Designing a minibinder against hydroxyacylglutathione hydrolase

A phenylalanine sits on a short strand near the start of our target, hydroxyacylglutathione hydrolase from Sporosarcina, with helices and glycine-containing loops nearby. We began with a minibinder of 63 residues. Every structure and binding effect I describe was predicted by computation, and none was measured in a laboratory.

Here is the target sequence: MENNLFCGDALFSAGCGRVFTVDYKAQYETLQKFKRLDDAITVYPGHEYTETNLRFAYDMHPENEKISKSLEEVQELRAKGQPTLPTTIGREKEINLFLQVETLEDFIELRNARDAL

And here is the starting binder: RLIVGDREYPNPPPELLEELKRTFMNPDRPPPEQAEARPGTIMEELLSPELRRRLMDYLRRNQ

In silico complex, binder last:
């Protein structure tokens, strides 16, 4: 039985969409709902931003081997013009900092850091 | 299953599901400068009018 999440611009691989309306709580709560989905669920974001998002994640946590290994893999795929999508909830729990934060305050801080680039 | 936002929809027609998958894994699609986060939505604007109609028919029949 195949389960597929189409999440538009709410969640990207290794990232999430910007919050133009300043409703950070709504975005954070949406991501928390996605985090509770089955790890095996396949995720189809609305855009291919994986490499850029992983560069940010790596800058934040260069010691995280899952992030650095994923960045290398994604860089190789993109150099060949190949897709990095779909991903899975389980993979995103390992590399997506926006799914890993545990408070709204930390989510806001992280989103603001990403936006400042 | 097809999951959109916090709702689950059963047994998508295989050809509809395959078209959706192809639409949302296009690596050469130009990125927008600033994508707005909109919780729980599929990006209908990326779909052809025909595919959008087929998707909406499926969602309506299974709500």
């Amino acid at each position: 039985m195949e389960n597929n999440l189409f999440c538009g611009d709410a969640l990207f691989s290794a990232g999430c969409g910007r919050v133009f309306t300043v409703d950070y709580k709504a975005q954070y709560e949406t991501l928390q709902k996605f985090k509770r989905l089955d790890d095996a669920i396949t995720v189809y974001p609305g855009h291919e931003y994986t490499e850029t998002n992983l560069r940010f994640a790596y800058d934040m946590h260069p010691e995280n081997e899952k992030i650095s290994k994923s960045l290398e893999e994604v860089q190789e795929l993109r150099a060949k013009g190949q897709p990095t999508l779909p991903t899975t909830i389980g993979r995103e729990k390992e590399i997506n900092l926006f799914l890993q934060v545990e408070t709204l305050e930390d989510f806001i801080e992280l989103r603001n850091a990403r936006d400042a680039l | 299953r097809l999951i959109v936002g916090d709702r689950e929809y059963p047994n998508p027609p295989p050809e509809l599901l395959e078209e959706l998958k192809r639409t949302f894994m296009n690596p050469d699609r130009p990125p927008p400068e600033q994508a707005e986060a909109r919780p729980g939505t599929i990006m209908e604007e990326l779909l052809s009018p025909e595919l959008r109609r087929r998707l909406m028919d499926y969602l309506r029949r299974n709500q």

Each mutant was made from the best design up to that point, which I'll call the parent. Substitutions are always in the binder.

We started with K to R at position 21, in the binder's first helix. Relative to the parent, this mutant was predicted to bind worse. Both side chains are positive, and neither design could be placed reliably on the target, so there were no contacts to explain the difference.

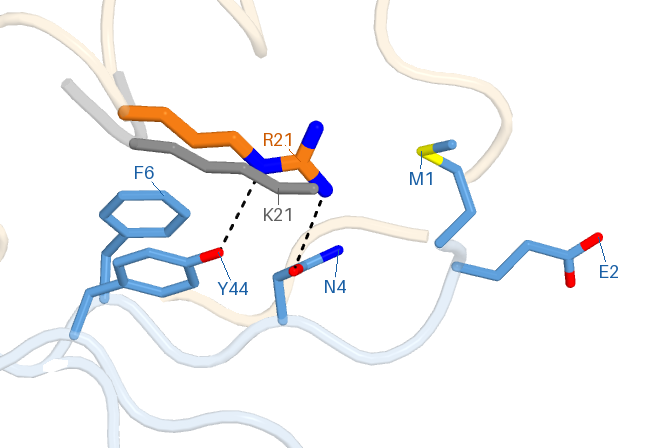
K to R at position 21 near target E2, N4 and Y44, with the old side chain gray, the new one orange and target residues blue. In every panel, a dashed line is a polar contact in that particular model; the discussion ignores those that don't recur across predictions.

Next came I to M at position 3, on the binder's first strand, with D to F at position 6, in the following loop. My guess from the models was that the pair strengthened binding. Where there had been no reliable placement, binder M3 now made backbone hydrogen bonds with target N4 and F6 and rested against L5, L37 and I41. The binder's new F6 lay on target T30, K33 and F34, all helical residues. Both greasy side chains seemed suited to this largely nonpolar surface, though I couldn't divide the credit. This mutant became the parent.

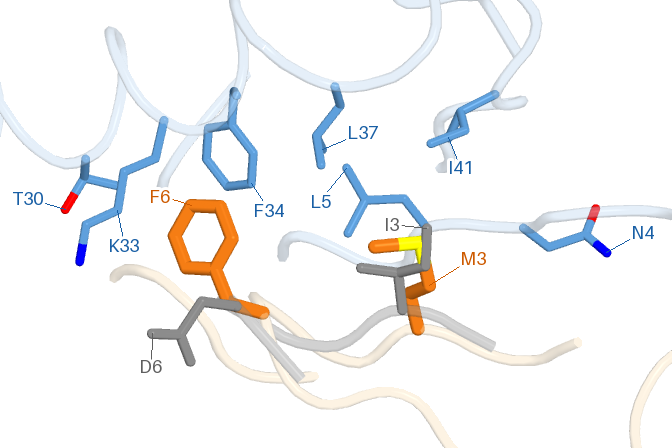
I to M at position 3 and D to F at position 6, with target L5, T30, K33, F34, L37 and I41.

Then we had two loop substitutions, A to Y at position 37 and M to Y at position 43. Together they left predicted affinity about as it was. Binder Y37 traded alanine's contacts with target D9 and G17 for A10, Q27 and T30, hydrogen bonding to the threonine. Binder Y43 hydrogen bonded to target D9 but gave up methionine's contacts with G8 and G46. Gains and losses may have cancelled, and the parent stayed.

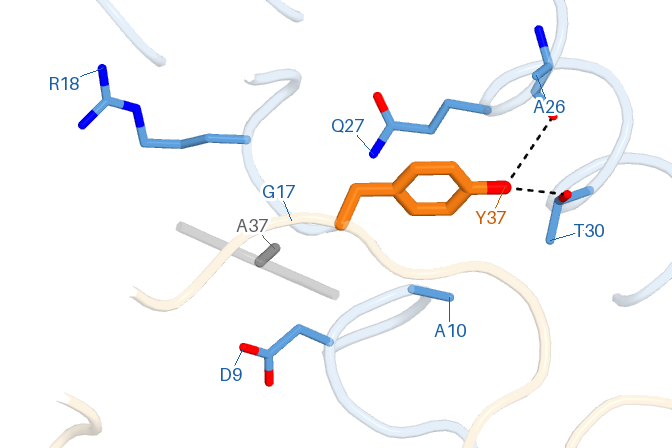
A to Y at position 37, with target D9, A10, G17, Q27 and T30.

For this binder, M to A at position 3 with P to G at position 39 was expected to hinder binding. The mutant had no dependable binding geometry. Alanine lacks methionine's reach toward target L5, L37 and I41, while glycine could have loosened a loop where proline had only grazed A10 and Q27. Either might have been responsible.

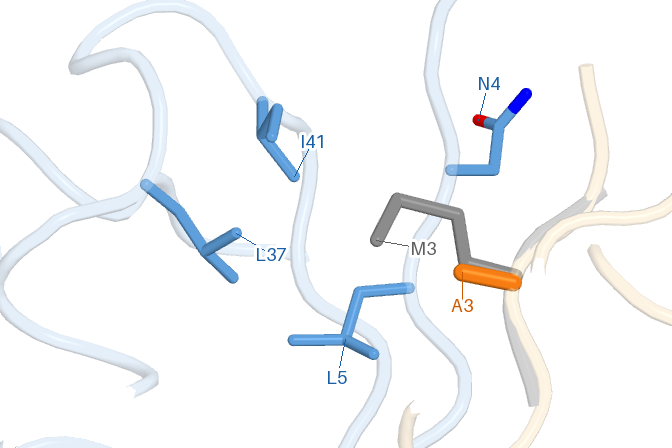
M to A at position 3, with target N4, L5, L37 and I41.

Relative to the parent, M to N at position 43 probably bound better, according to the prediction. Asparagine kept the contacts with target G8 and G46 and turned simple contact with D9 into a hydrogen bond. Elsewhere, binder P31 reached target Y49, and binder A35 bonded backbone to backbone with R18. A compact amide plausibly served the aspartate while staying close to the glycines, which tyrosine had not done. We carried N43 forward.

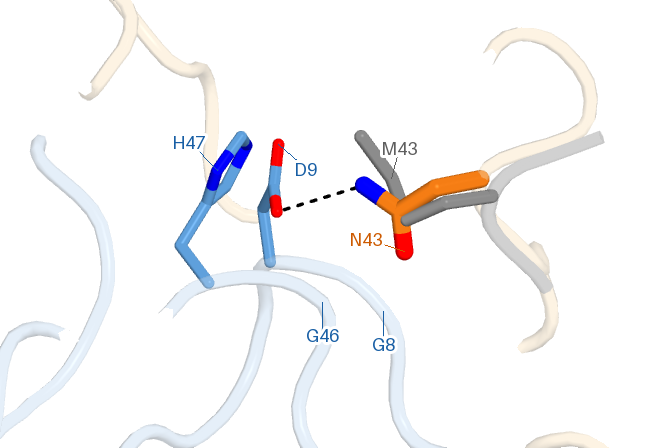
M to N at position 43, with target G8, D9 and G46.

My guess from the calculation was that I to W at position 42 weakened binding. Both residues at this loop position leaned on target F6, so the contacts didn't explain the loss. The large indole found no new partner and may have fitted less comfortably.

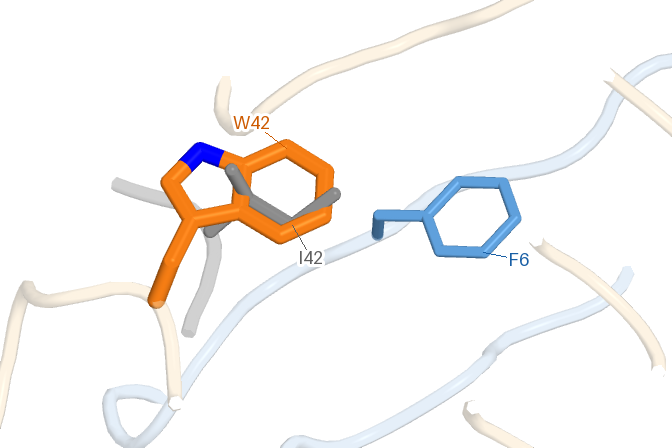
I to W at position 42, beside target F6.

As for M to F at position 25, in the first helix, computed affinity was essentially unchanged. The ring kept methionine's contacts with target P83 and P86 and added L85, while binder P31 and L46 both reached target H47. That loop apparently accepted either hydrophobic side chain, and we kept methionine.

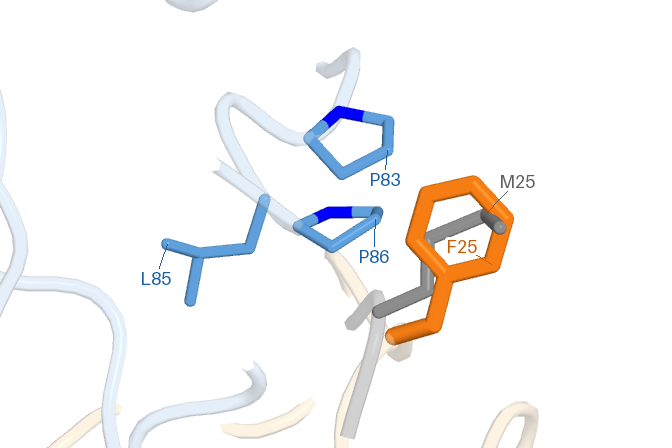
M to F at position 25, with target P83, L85 and P86.

In this binder, N to G at position 43 was predicted to hinder binding. Glycine only brushed target G8, losing G46 and the hydrogen bond to D9, and binder G5 lost its backbone bond to target F6. Binder R29 picked up a salt bridge to target D9 and a hydrogen bond to H47, but these apparently did not make up for the missing amide.

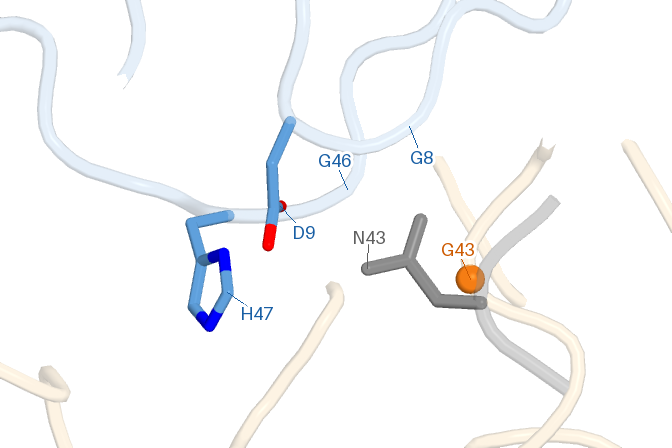
N to G at position 43, with target G8, D9, G46 and H47.

Compared with the parent, G to V at position 5 was expected to bind far worse. Glycine, just past the binder's strand, had hydrogen bonded to the backbone of target F6, and with valine the model no longer settled on a placement. I suspected that this turn needed glycine's unusual backbone freedom, or simply its small size.

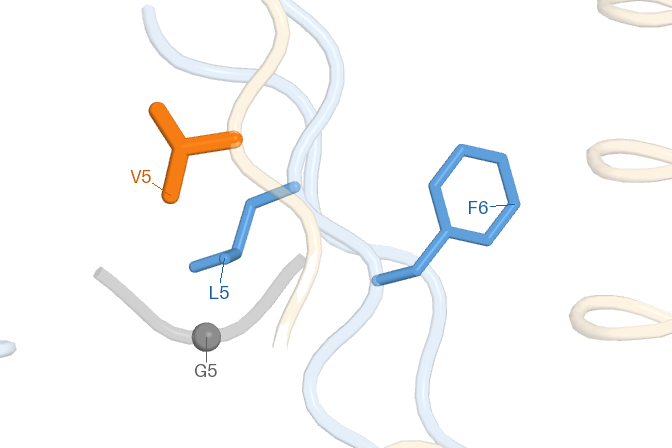
V replacing G at position 5, overlaid on the parent's pose beside target L5 and F6.

My reading of the prediction for P to Y at position 31 was that binding stayed about the same. In this loop, proline had rested on target Y49, whereas tyrosine held no consistent contact. That contact therefore seemed to matter little in this parent, which we kept.

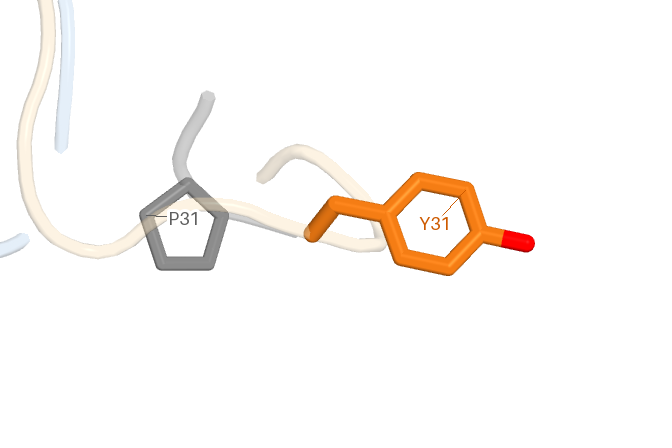
P to Y at position 31, with the old binder overlaid on the new pose and no target residue near enough to draw.

Turning to V to N at position 4, predicted affinity fell sharply. Valine had made only glancing contact with target F6, yet the mutant lost any trustworthy placement. Valine favors strands and asparagine much less so, which suggested that this residue's job was to shape the binder's own strand.

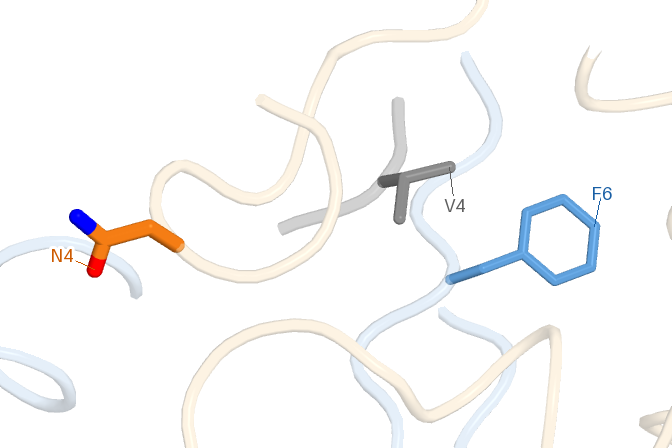
V to N at position 4, overlaid on the parent's pose beside target F6.

For this binder, A to L at position 37 with I to A at position 42 was computed to hinder binding severely. In the parent, A37 had touched target G17 and Q27 and bonded to the backbone of R18, while I42 lay against target F6. The mutant could not be placed with confidence. With one side chain growing and another shrinking, I couldn't assign the blame.

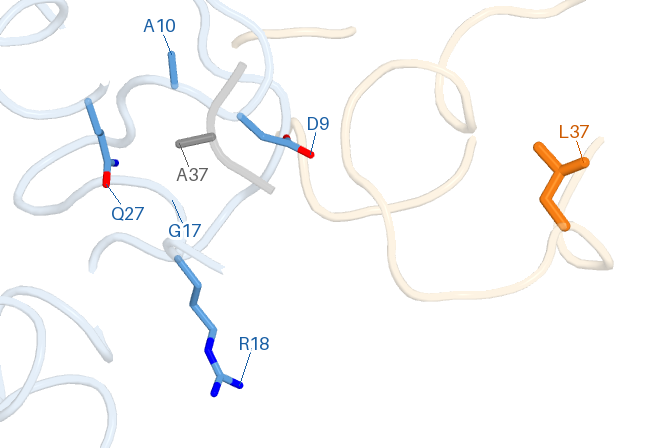
A to L at position 37, overlaid on the parent's pose among target D9, G17, R18 and Q27.

Relative to the parent, L to H at position 20 was predicted to bind far worse. Leucine had reached from the first helix to target F6, and with histidine no clear binding arrangement emerged. A polar ring was probably a poor replacement for hydrocarbon against that phenyl group.

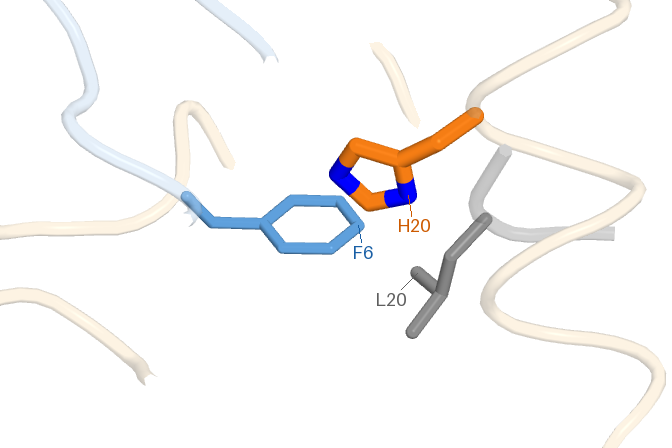
L to H at position 20, beside target F6.

My guess from the modelling was that L to S at position 20 greatly weakened binding. Again, leucine's contact with target F6 gave way to an uncertain placement. Serine and histidine differ in size but are both polar, so the likely common cause was the loss of a hydrophobic side chain.

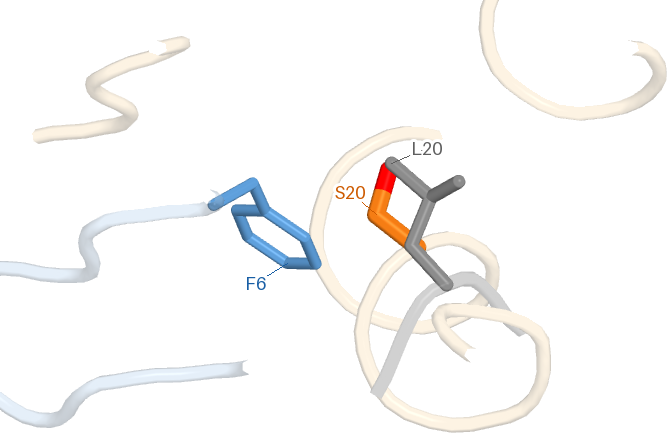
L to S at position 20, beside target F6.

With V to M at position 4, modelled affinity weakened. Methionine skimmed target F6 just as valine had, while binder A35, far along the chain, lost its backbone bond to target R18. The local contacts offered no explanation, but the milder loss than with asparagine fitted a preference for a hydrophobic, beta-branched strand residue.

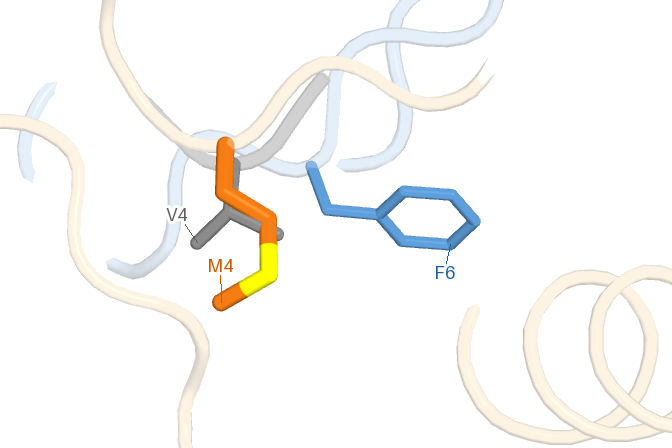
V to M at position 4, beside target F6.

In this binder, T to G at position 41 was predicted to help binding greatly. Threonine had only skirted target F6, C7 and G8, whereas glycine made a backbone hydrogen bond with G8. Binder R29 also gained a hydrogen bond to target H47, and binder P31 settled against H47 and E48. Removing the side chain probably let the two loops approach closely enough to pair their backbones. This mutant became the parent.

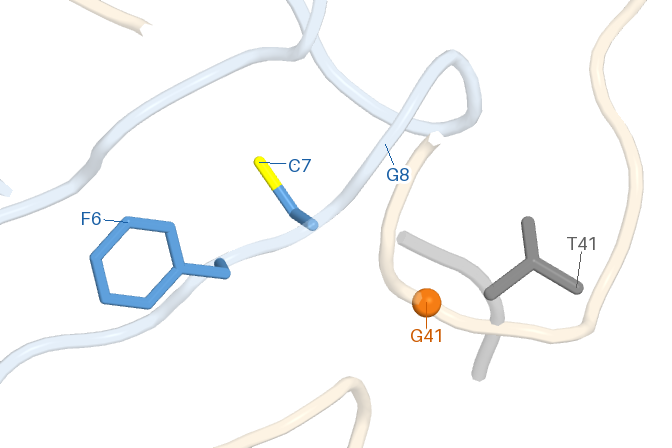
T to G at position 41, with target F6, C7 and G8.

Against that parent, A to V at position 37 was expected to bind far worse. Valine kept target Q27 but lost G17 and the backbone bond to R18. Binder M25 and P27 shifted too, with P27 losing its hydrogen bond to target R78. Size alone seemed an incomplete explanation, since tyrosine had been tolerated in an earlier double mutant. Perhaps tyrosine's new contacts had compensated for leaving G17, while valine gained none.

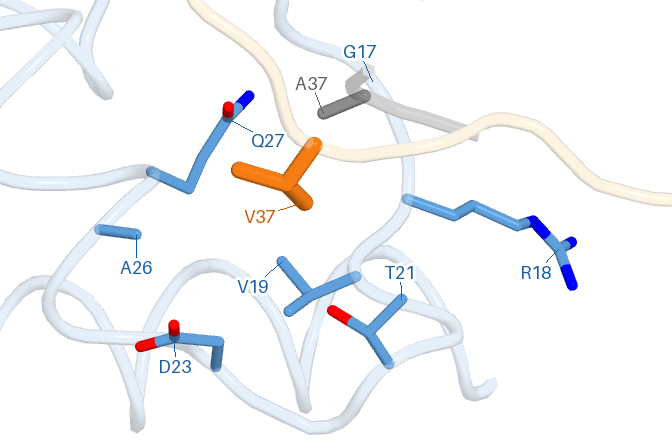
A to V at position 37, with target G17, R18 and Q27.

My guess from the models was that I to K at position 42 weakened binding substantially. Isoleucine had rested on target F6, but lysine kept no lasting contact. Binder P27 also lost its hydrogen bond to target R78, and binder R29 lost those to G46 and H47. A charged side chain presumably preferred water to that aromatic surface.

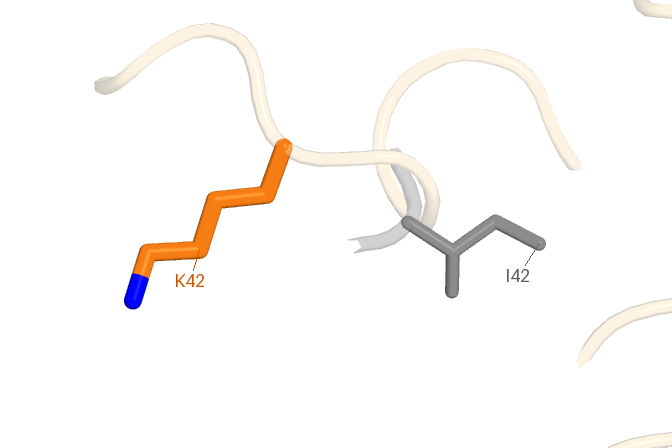
I to K at position 42, with the old binder overlaid on the new pose and no target residue near enough to draw.

Regarding F to T at position 6, predicted affinity dropped. The binder's phenylalanine had spanned target T30, K33 and F34, and threonine reached only K33. This single substitution suggested that the large ring contributed in its own right, and we kept it.

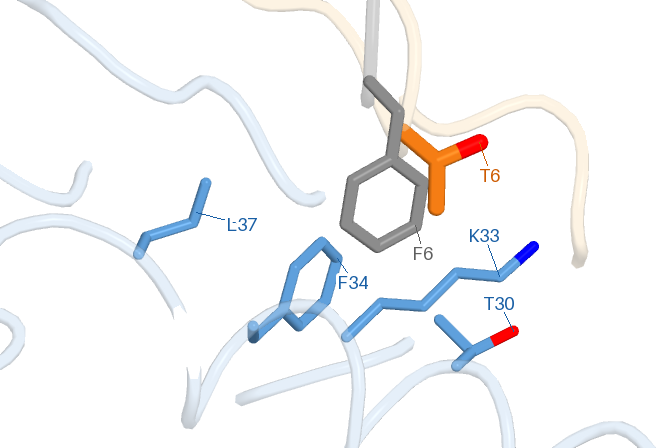
F to T at position 6, with target T30, K33 and F34.

The best design overall carried I to M at position 3, D to F at position 6, T to G at position 41 and M to N at position 43. It had a confidently modelled interface and was predicted to bind far better than the start.

Here is its sequence: RLMVGFREYPNPPPELLEELKRTFMNPDRPPPEQAEARPGGINEELLSPELRRRLMDYLRRNQ

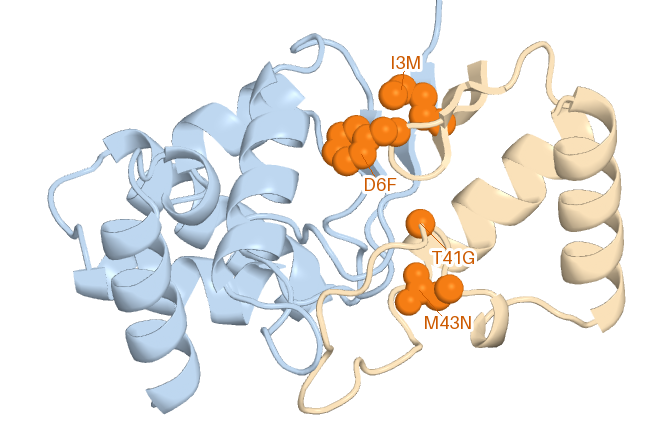
The final complex, with the target pale blue, the binder pale orange and side chains that differ from the start as orange spheres.

So what did this target want? The predictions favored a hydrophobic surround for its F6, the phenylalanine I opened with, supplied by binder L2, L17, L20, F24 and I42. Polar residues at position 20 fared badly, as did lysine and, less severely, tryptophan at 42. Next door, they favored a large nonpolar ring at binder position 6 for target T30, K33 and F34. Methionine at position 3 covered target L5, L37 and I41, although it was never tested alone.

The predictions also favored backbone pairing. That meant valine at binder position 4, glycine at 5 against target F6, glycine at 41 against G8, and alanine at 37 against R18, with valine best avoided at both 5 and 37. At position 43 they preferred a compact amide that could hydrogen bond to target D9. Extra aromatic bulk at positions 25 and 31 brought no predicted gain. The models favored grease around the phenylalanines and small residues where the two backbones met.